Target, bifunctional protein PyrR 2 from Lactiplantibacillus plantarum: MQKEVVDSMAMKRALTRITYEIIEQNKGIKNVVLVGVKTRGVYIAQRIAAQLQQLEGTAIPVGELDITAFRDDQPLDQARLSTDYQLTFSVADKRVILVDDVLFTGRTIRAALDALMGGGRPQSIALAVLVDRGHRELPIRADFIGRNIPTARQERIKVTVNEIDGHDGIEIIN

Starting minibinder, 63 residues: PNLDGYTESERRLLRLAIKAVNSGDAEEMFRDDDPRDAEFFAAAAAVVARYRREFGDELETLQ

The predicted pose of the binder on its target:
Amino acid sequence: MQKEVVDSMAMKRALTRITYEIIEQNKGIKNVVLVGVKTRGVYIAQRIAAQLQQLEGTAIPVGELDITAFRDDQPLDQARLSTDYQLTFSVADKRVILVDDVLFTGRTIRAALDALMGGGRPQSIALAVLVDRGHRELPIRADFIGRNIPTARQERIKVTVNEIDGHDGIEIIN
Amino acid sequence: PNLDGYTESERRLLRLAIKAVNSGDAEEMFRDDDPRDAEFFAAAAAVVARYRREFGDELETLQ
């Protein structure tokens, strides 16, 4: 059974509020870069960056991360240790905003932090997620949250973005 | 209009409101069905109301 809980306009409102909160917490966008977790985190990061540019007048770098090699449910091996740095810019001394669509156990975010740290030492890393669904297994919280949508562990959250899905929305799937 | 009496936060809220009017999304943008968004957009509406009291219809013409 699928239930839409956030429509496209509600999603836009949440992202607009997150954009404003990022500017307020950082007192501007100096040295701010965004890094989206593939796949939908990237599109969400790009939308936030576009709004930041509109409000502050300066383009924000947006990077993409594939966290597959950094997952903790696989043994460490030389392939993980030899994984090339994925971003086209350095994160050294940057205020990094890591962006993902759903925060669940925190394990994806831990893997993303591992991948990100390979490129130097950021000044800070903050986390923005469109959905916090609960069931954290690590001490990882988002600094910017679109929606808190508590779910049963067996339920799934589906985030759709127009860029690849043809429409925006958030659904709970039983 | 002279916005010296507005904080930078208030000016940002005005820019967000003007953007919503210009895109035709104003009515949907201020509809509040989530408490976090309700609080945020209520603050935006309050700044717009103050602006309109001080400057009249200029927000609508500045779009």

The site centres on a helical stretch of the target, running from Met9 past basic Lys12, Arg13 and Arg17 to Tyr20, Ile23 and Glu24. Target Gln54, Leu55 and Glu56 form one flank, and the loop from Ile145 to Asn148 another. The binder meets this surface with three helices and a loop. All structures and the effects of all changes are computed predictions, not measurements.

Problem 1. What happens when the starting binder takes p.Arg15Lys, p.Lys19Ile and p.Asp25Glu?

Solution. The modelled interaction gets stronger, and this variant becomes the current lead. In helix 1, Lys15 gives up arginine's salt bridge to target Glu56, keeps the hydrogen bond to the backbone of Leu55 and now packs against that residue. Ile19 trades a hydrogen bond to target Gln54 for packing. In helix 2, the longer Glu25 retains the salt bridge to target Lys12 and also lies against it. Added packing may explain the gain, but no single change can take the credit.

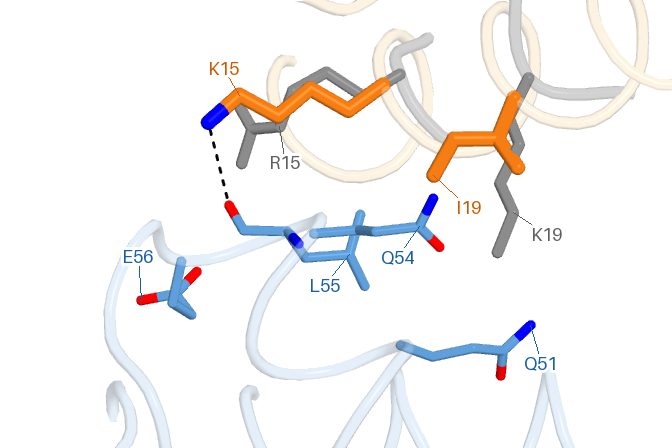
Binder p.Arg15Lys and p.Lys19Ile near target Gln54, Leu55 and Glu56, with old side chains gray, new ones orange and target residues blue. Only one of the repeated predictions is pictured each time, with dashes for its possible hydrogen bonds; the text goes by what most predictions agree on, which may be fewer bonds.

Problem 2. How does p.Leu16Ile, in helix 1, compare with the current lead?

Solution. It is predicted to strengthen binding and is carried forward. Like leucine, Ile16 rests against target Thr16, Tyr20 and Leu55. Elsewhere, binder Asp33 gains a salt bridge to target Arg147, and binder Phe40 reaches target Thr16. Isoleucine branches closer to the backbone, so its shape may seat the binder better on this largely nonpolar patch.

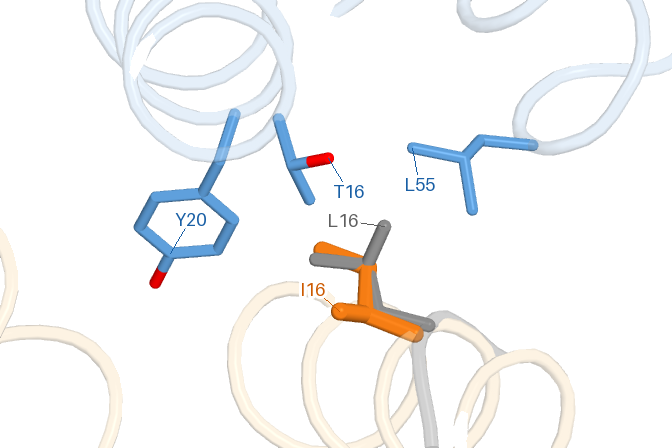
Binder p.Leu16Ile among target Thr16, Tyr20 and Leu55.

Problem 3. What follows from p.Leu13Ser, p.Glu25Arg and p.Asp33Phe together?

Solution. The modelled interaction gets much weaker, and the variant, which cannot be placed reliably on the target, is dropped. In the current lead, Leu13 touches target Tyr20, Glu25 pairs with target Lys12, and loop residue Asp33 pairs with target Arg13 and Arg147. Removing acids and adding arginine probably suits this basic surface poorly, though the smaller side chain at position 13 could also contribute.

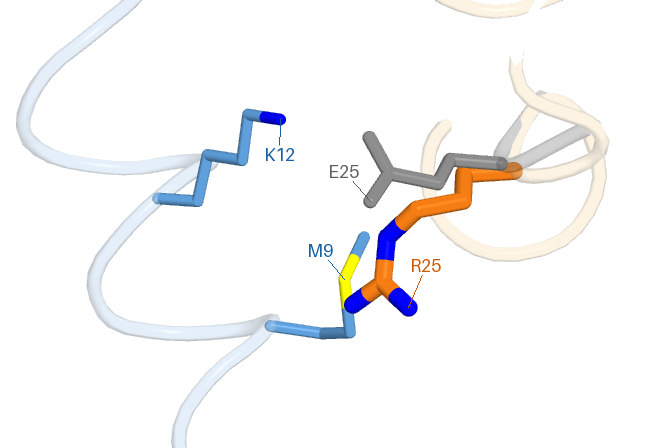
Binder p.Glu25Arg with target Met9 and Lys12.

Problem 4. Helix 3 receives p.Arg36Val, p.Asp37Val and p.Phe41Asp. What is the effect?

Solution. The trio is predicted to weaken binding greatly and is not kept. No dependable bound arrangement emerges, so the old contacts are the only guide: Arg36 lies against target Arg17 and Ile145, Asp37 forms salt bridges with target Arg17 and Arg147, and Phe41 covers target Arg13 and Thr16. Losing either charge pairing or aromatic packing could be responsible.

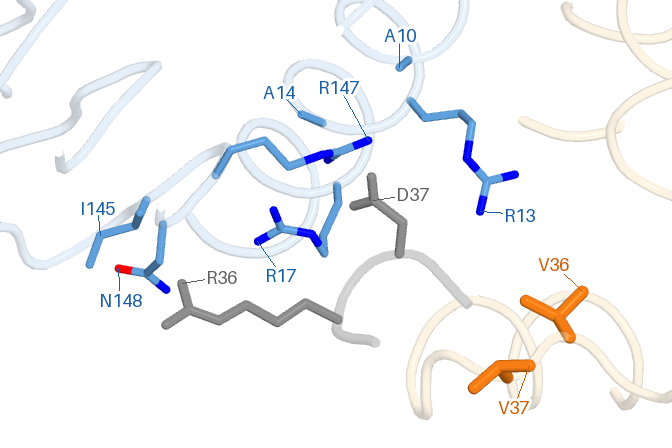
Binder p.Asp37Val and p.Arg36Val with target Arg13, Arg17, Ile145 and Arg147.

Problem 5. How does the binder fare with p.Ser9Tyr, p.Glu25Arg and p.Arg31Ile?

Solution. Predicted binding falls sharply, leaving the binder's placement uncertain, and the current lead stands. Before the changes, Ser9 hydrogen-bonds to target Glu24, while Arg31 only grazes target Arg13. As in round 3, arginine replaces the acidic partner of target Lys12. Repulsion there is a reasonable suspect, but neither round isolates it.

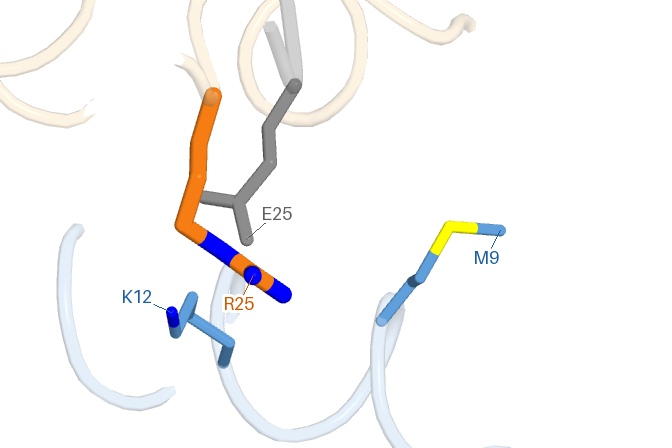
Target Met9 and Lys12 beside binder p.Glu25Arg.

Problem 6. What does p.Asp37Trp do alone?

Solution. It makes the modelled interaction far weaker and is set aside, with no trustworthy picture of the new contacts. Binder Asp37 sits against target Arg13 and pairs with Arg17 and Arg147. A small acid suits this cluster of arginines, whereas tryptophan offers no countercharge and may be too bulky.

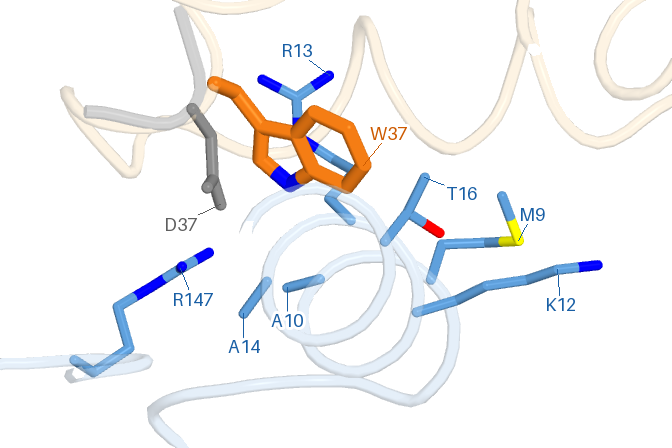
Binder p.Asp37Trp with target Ala10, Arg13, Ala14 and Arg147.

Problem 7. Where does p.Phe30Val, in helix 2, leave the design?

Solution. Predicted binding is about the same, so Phe30 stays. Neither side chain touches the target consistently. Other contacts shift: binder Glu25 loses its salt bridge to target Lys12 but meets Arg13, binder Ile19 reaches target Leu55, and binder Glu28 and Met29 leave target Met9. These gains and losses may cancel.

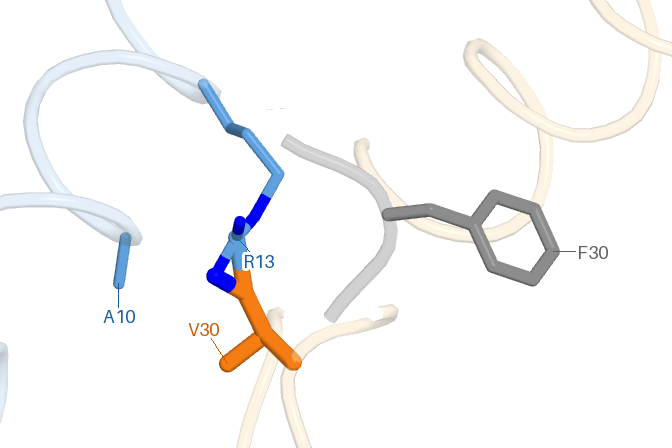
Binder p.Phe30Val with target Ala10 and Arg13.

Problem 8. What comes of combining p.Met29Leu, p.Phe30Leu and p.Arg36Glu?

Solution. The modelled interaction is essentially unchanged, and the current lead is retained. Leu29 keeps methionine's packing with target Lys12 and Arg13 but misses Met9 and Thr16, while position 30 still makes no lasting contact. Glu36 exchanges contacts with target Ile145 for Arg147 and Asn148, and its backbone hydrogen-bonds to target Arg17. In the binder's loop, Asp34 gains a salt bridge to target Arg13 as Asp33 loses its link to Arg147. Removing a positive charge beside target Arg17 may offset the lost packing.

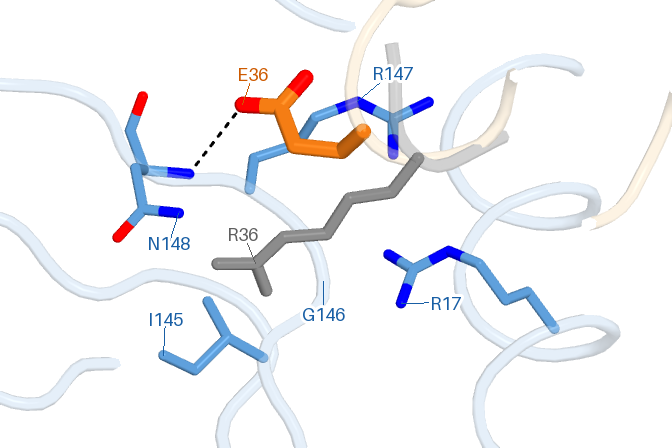
Binder p.Arg36Glu near target Arg17 and residues Ile145 to Asn148.

Problem 9. How does the hydroxyl added by p.Phe40Tyr affect the interface?

Solution. The change is predicted to weaken binding and is not adopted. From helix 3, Phe40 packs against target Thr16, Arg17 and Tyr20. Tyrosine loses the Thr16 contact, although binder Glu28 gains a salt bridge to target Arg13. This spot seems to prefer a wholly nonpolar ring.

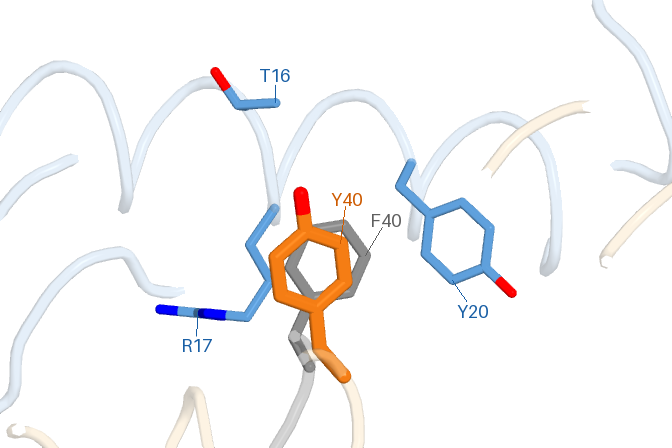
Binder p.Phe40Tyr beside target Thr16, Arg17 and Tyr20.

Problem 10. What results from the loop changes p.Asp32Ala and p.Asp57Pro?

Solution. The modelled interaction gets much stronger, and both join the current lead. The contacts do not explain why. Neither aspartate had a stable partner on the target, Ala32 merely brushes target Arg13, and Pro57 makes no consistent contact. Binder Asp33 even loses its salt bridge to target Arg13. An effect on loop shape or stiffness is possible, from either change or both.

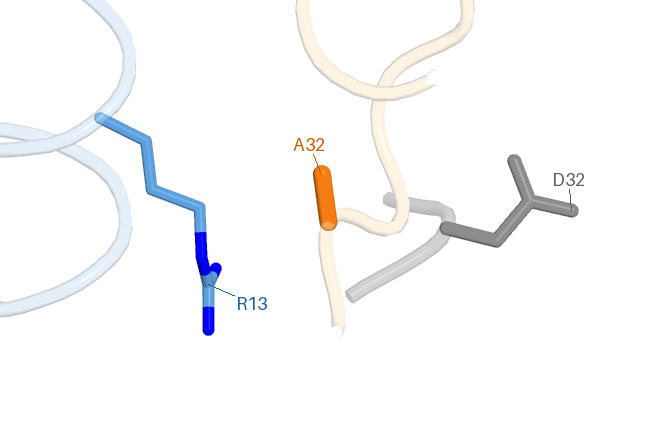
Binder p.Asp32Ala near target Arg13.

Problem 11. How do p.Arg12Lys, p.Arg36Pro and p.Phe40Trp perform together?

Solution. Binding is predicted to be far weaker, with no well-defined complex, so none is kept. In the current lead, Arg12 lies along target Tyr20 and Ile23 and bridges to Glu24 and Glu56, a network the shorter lysine may not reproduce. Proline cannot donate the hydrogen bond that Arg36 makes to the backbone of target Ile145, and tryptophan may crowd the spot that Phe40 fills.

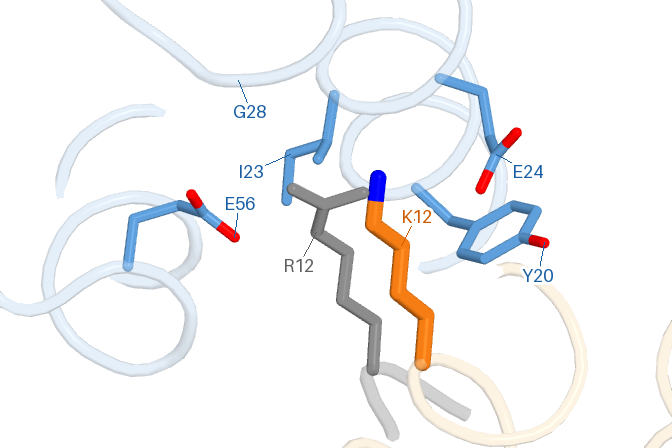
Binder p.Arg12Lys with target Tyr20, Ile23, Glu24 and Glu56.

Problem 12. What is the outcome of p.Ser9Trp with p.Phe41Tyr?

Solution. The pair weakens the modelled interaction and is left behind. Trp9 packs against target Tyr20, Ile23 and Glu24 but forfeits serine's hydrogen bond to Glu24. Tyr41 gains a hydrogen bond to the backbone of target Arg13 and loses touch with Thr16. Polar links also disappear from binder Arg12, Met29 and Arg36 to target Glu24, Arg13 and Ile145, respectively, suggesting that the added bulk unsettles the wider interface.

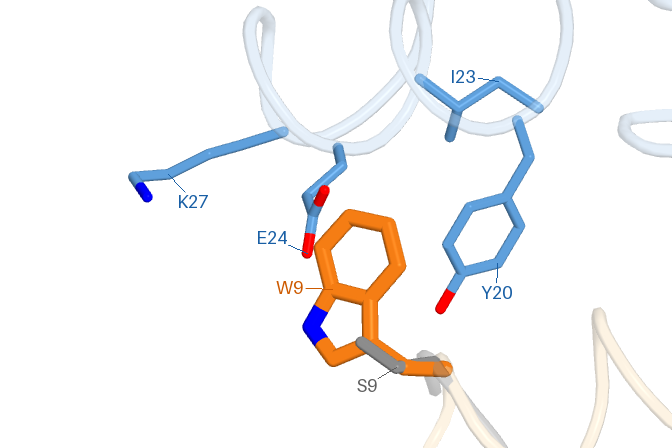
Binder p.Ser9Trp beside target Tyr20, Ile23, Glu24 and Lys27.

Problem 13. What happens with p.Arg12Pro, p.Leu13Ile and p.Arg36Pro?

Solution. A large drop in predicted binding rules the set out, and its position on the target is unresolved. Pro12 cannot form arginine's salt bridges to target Glu24 and Glu56 and, lacking a backbone amide hydrogen, may distort helix 1. Disturbing Leu13 at target Tyr20 or Arg36 at target Ile145 could add to the loss.

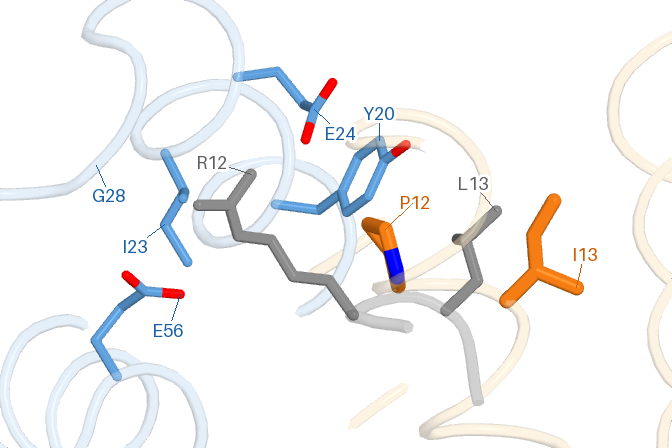
Binder p.Arg12Pro and p.Leu13Ile with target Tyr20, Ile23, Glu24 and Glu56.

Problem 14. How does the interface respond to p.Glu28Phe, p.Met29Asp and p.Phe41Arg?

Solution. The modelled interaction becomes much weaker, and the current lead holds. Phe28 loses glutamate's contacts with target Met9 and Arg13. Where Met29 spreads across target Met9, Lys12, Arg13 and Thr16, the short Asp29 hardly reaches Arg13. Arg41 replaces aromatic packing with a positive charge near that same target arginine. Lost packing and repulsion probably combine.

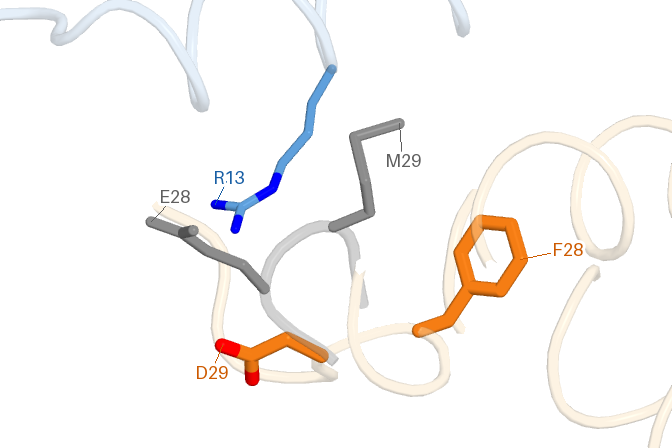
Binder p.Met29Asp and p.Glu28Phe with target Arg13.

Problem 15. What does the loop change p.Tyr6Phe do?

Solution. It leaves predicted binding roughly level, and Tyr6 remains. Neither ring engages the target steadily, which may be why the hydroxyl matters little. Binder Lys15 gains a hydrogen bond to the backbone of target Gln54, without evident benefit.

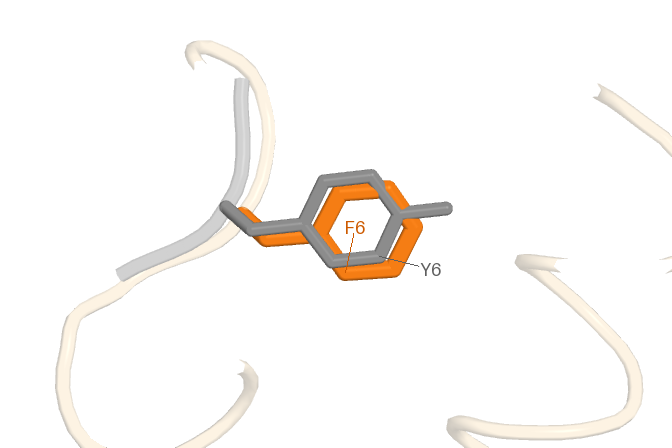
Binder p.Tyr6Phe, with no target residue near enough to be drawn.

Problem 16. How do p.Arg31Glu and p.Phe40Gln compare with the current lead?

Solution. They are predicted to weaken binding substantially and are discarded. Position 31 only skims target Arg13 with either side chain. Gln40 still meets target Arg17 and Tyr20 but loses Thr16, as tyrosine did in round 9. Binder Met29 also loses its backbone hydrogen bond to target Arg13, and binder Arg36 its packing against target Ile145. The missing ring is the likelier cause, though it is not tested alone.

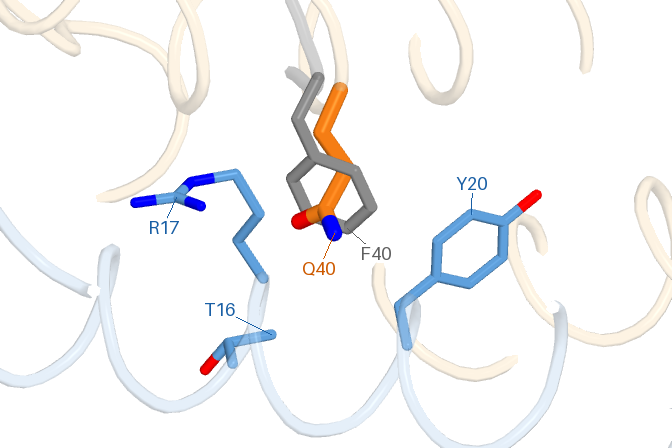
Binder p.Phe40Gln beside target Thr16, Arg17 and Tyr20.

The best design overall comes from round 10 and is predicted to bind far more strongly than the start. It carries p.Arg15Lys, p.Leu16Ile, p.Lys19Ile, p.Asp25Glu, p.Asp32Ala and p.Asp57Pro, and its interface is modelled with confidence.

Final sequence: PNLDGYTESERRLLKIAIIAVNSGEAEEMFRADDPRDAEFFAAAAAVVARYRREFGPELETLQ

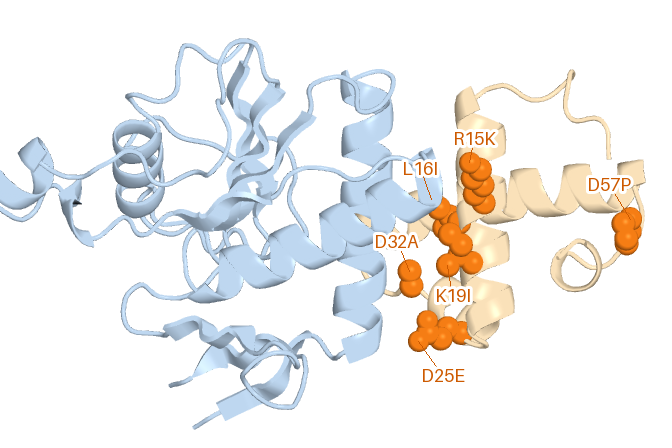
The whole final complex, with the target pale blue, the binder pale orange and side chains that differ from the start as orange spheres.

Against this target, the predictions favor a nonpolar centre bordered by complementary charges. At the centre, they prefer binder Ile16 to leucine and Phe40 to tyrosine, both against target Thr16 and Tyr20. Binder Met29 and Phe41 extend the packing over target Arg13, and a small acid at binder position 37 suits target Arg17. With less certainty, because the changes came in groups, they favor binder Glu25 opposite target Lys12, Ser9 and Arg12 toward target Glu24, and Lys15 and Ile19 along target Leu55 and Gln54. The loop pair Ala32 and Pro57 is strongly favored for unclear reasons, while binder positions 6 and 30 tolerate the replacements tried.

The predictions disfavor tryptophan at binder position 37 and added polarity at position 40. They also disfavor combinations that put arginine at 25, a more polar residue at 41, or proline at 12 or 36.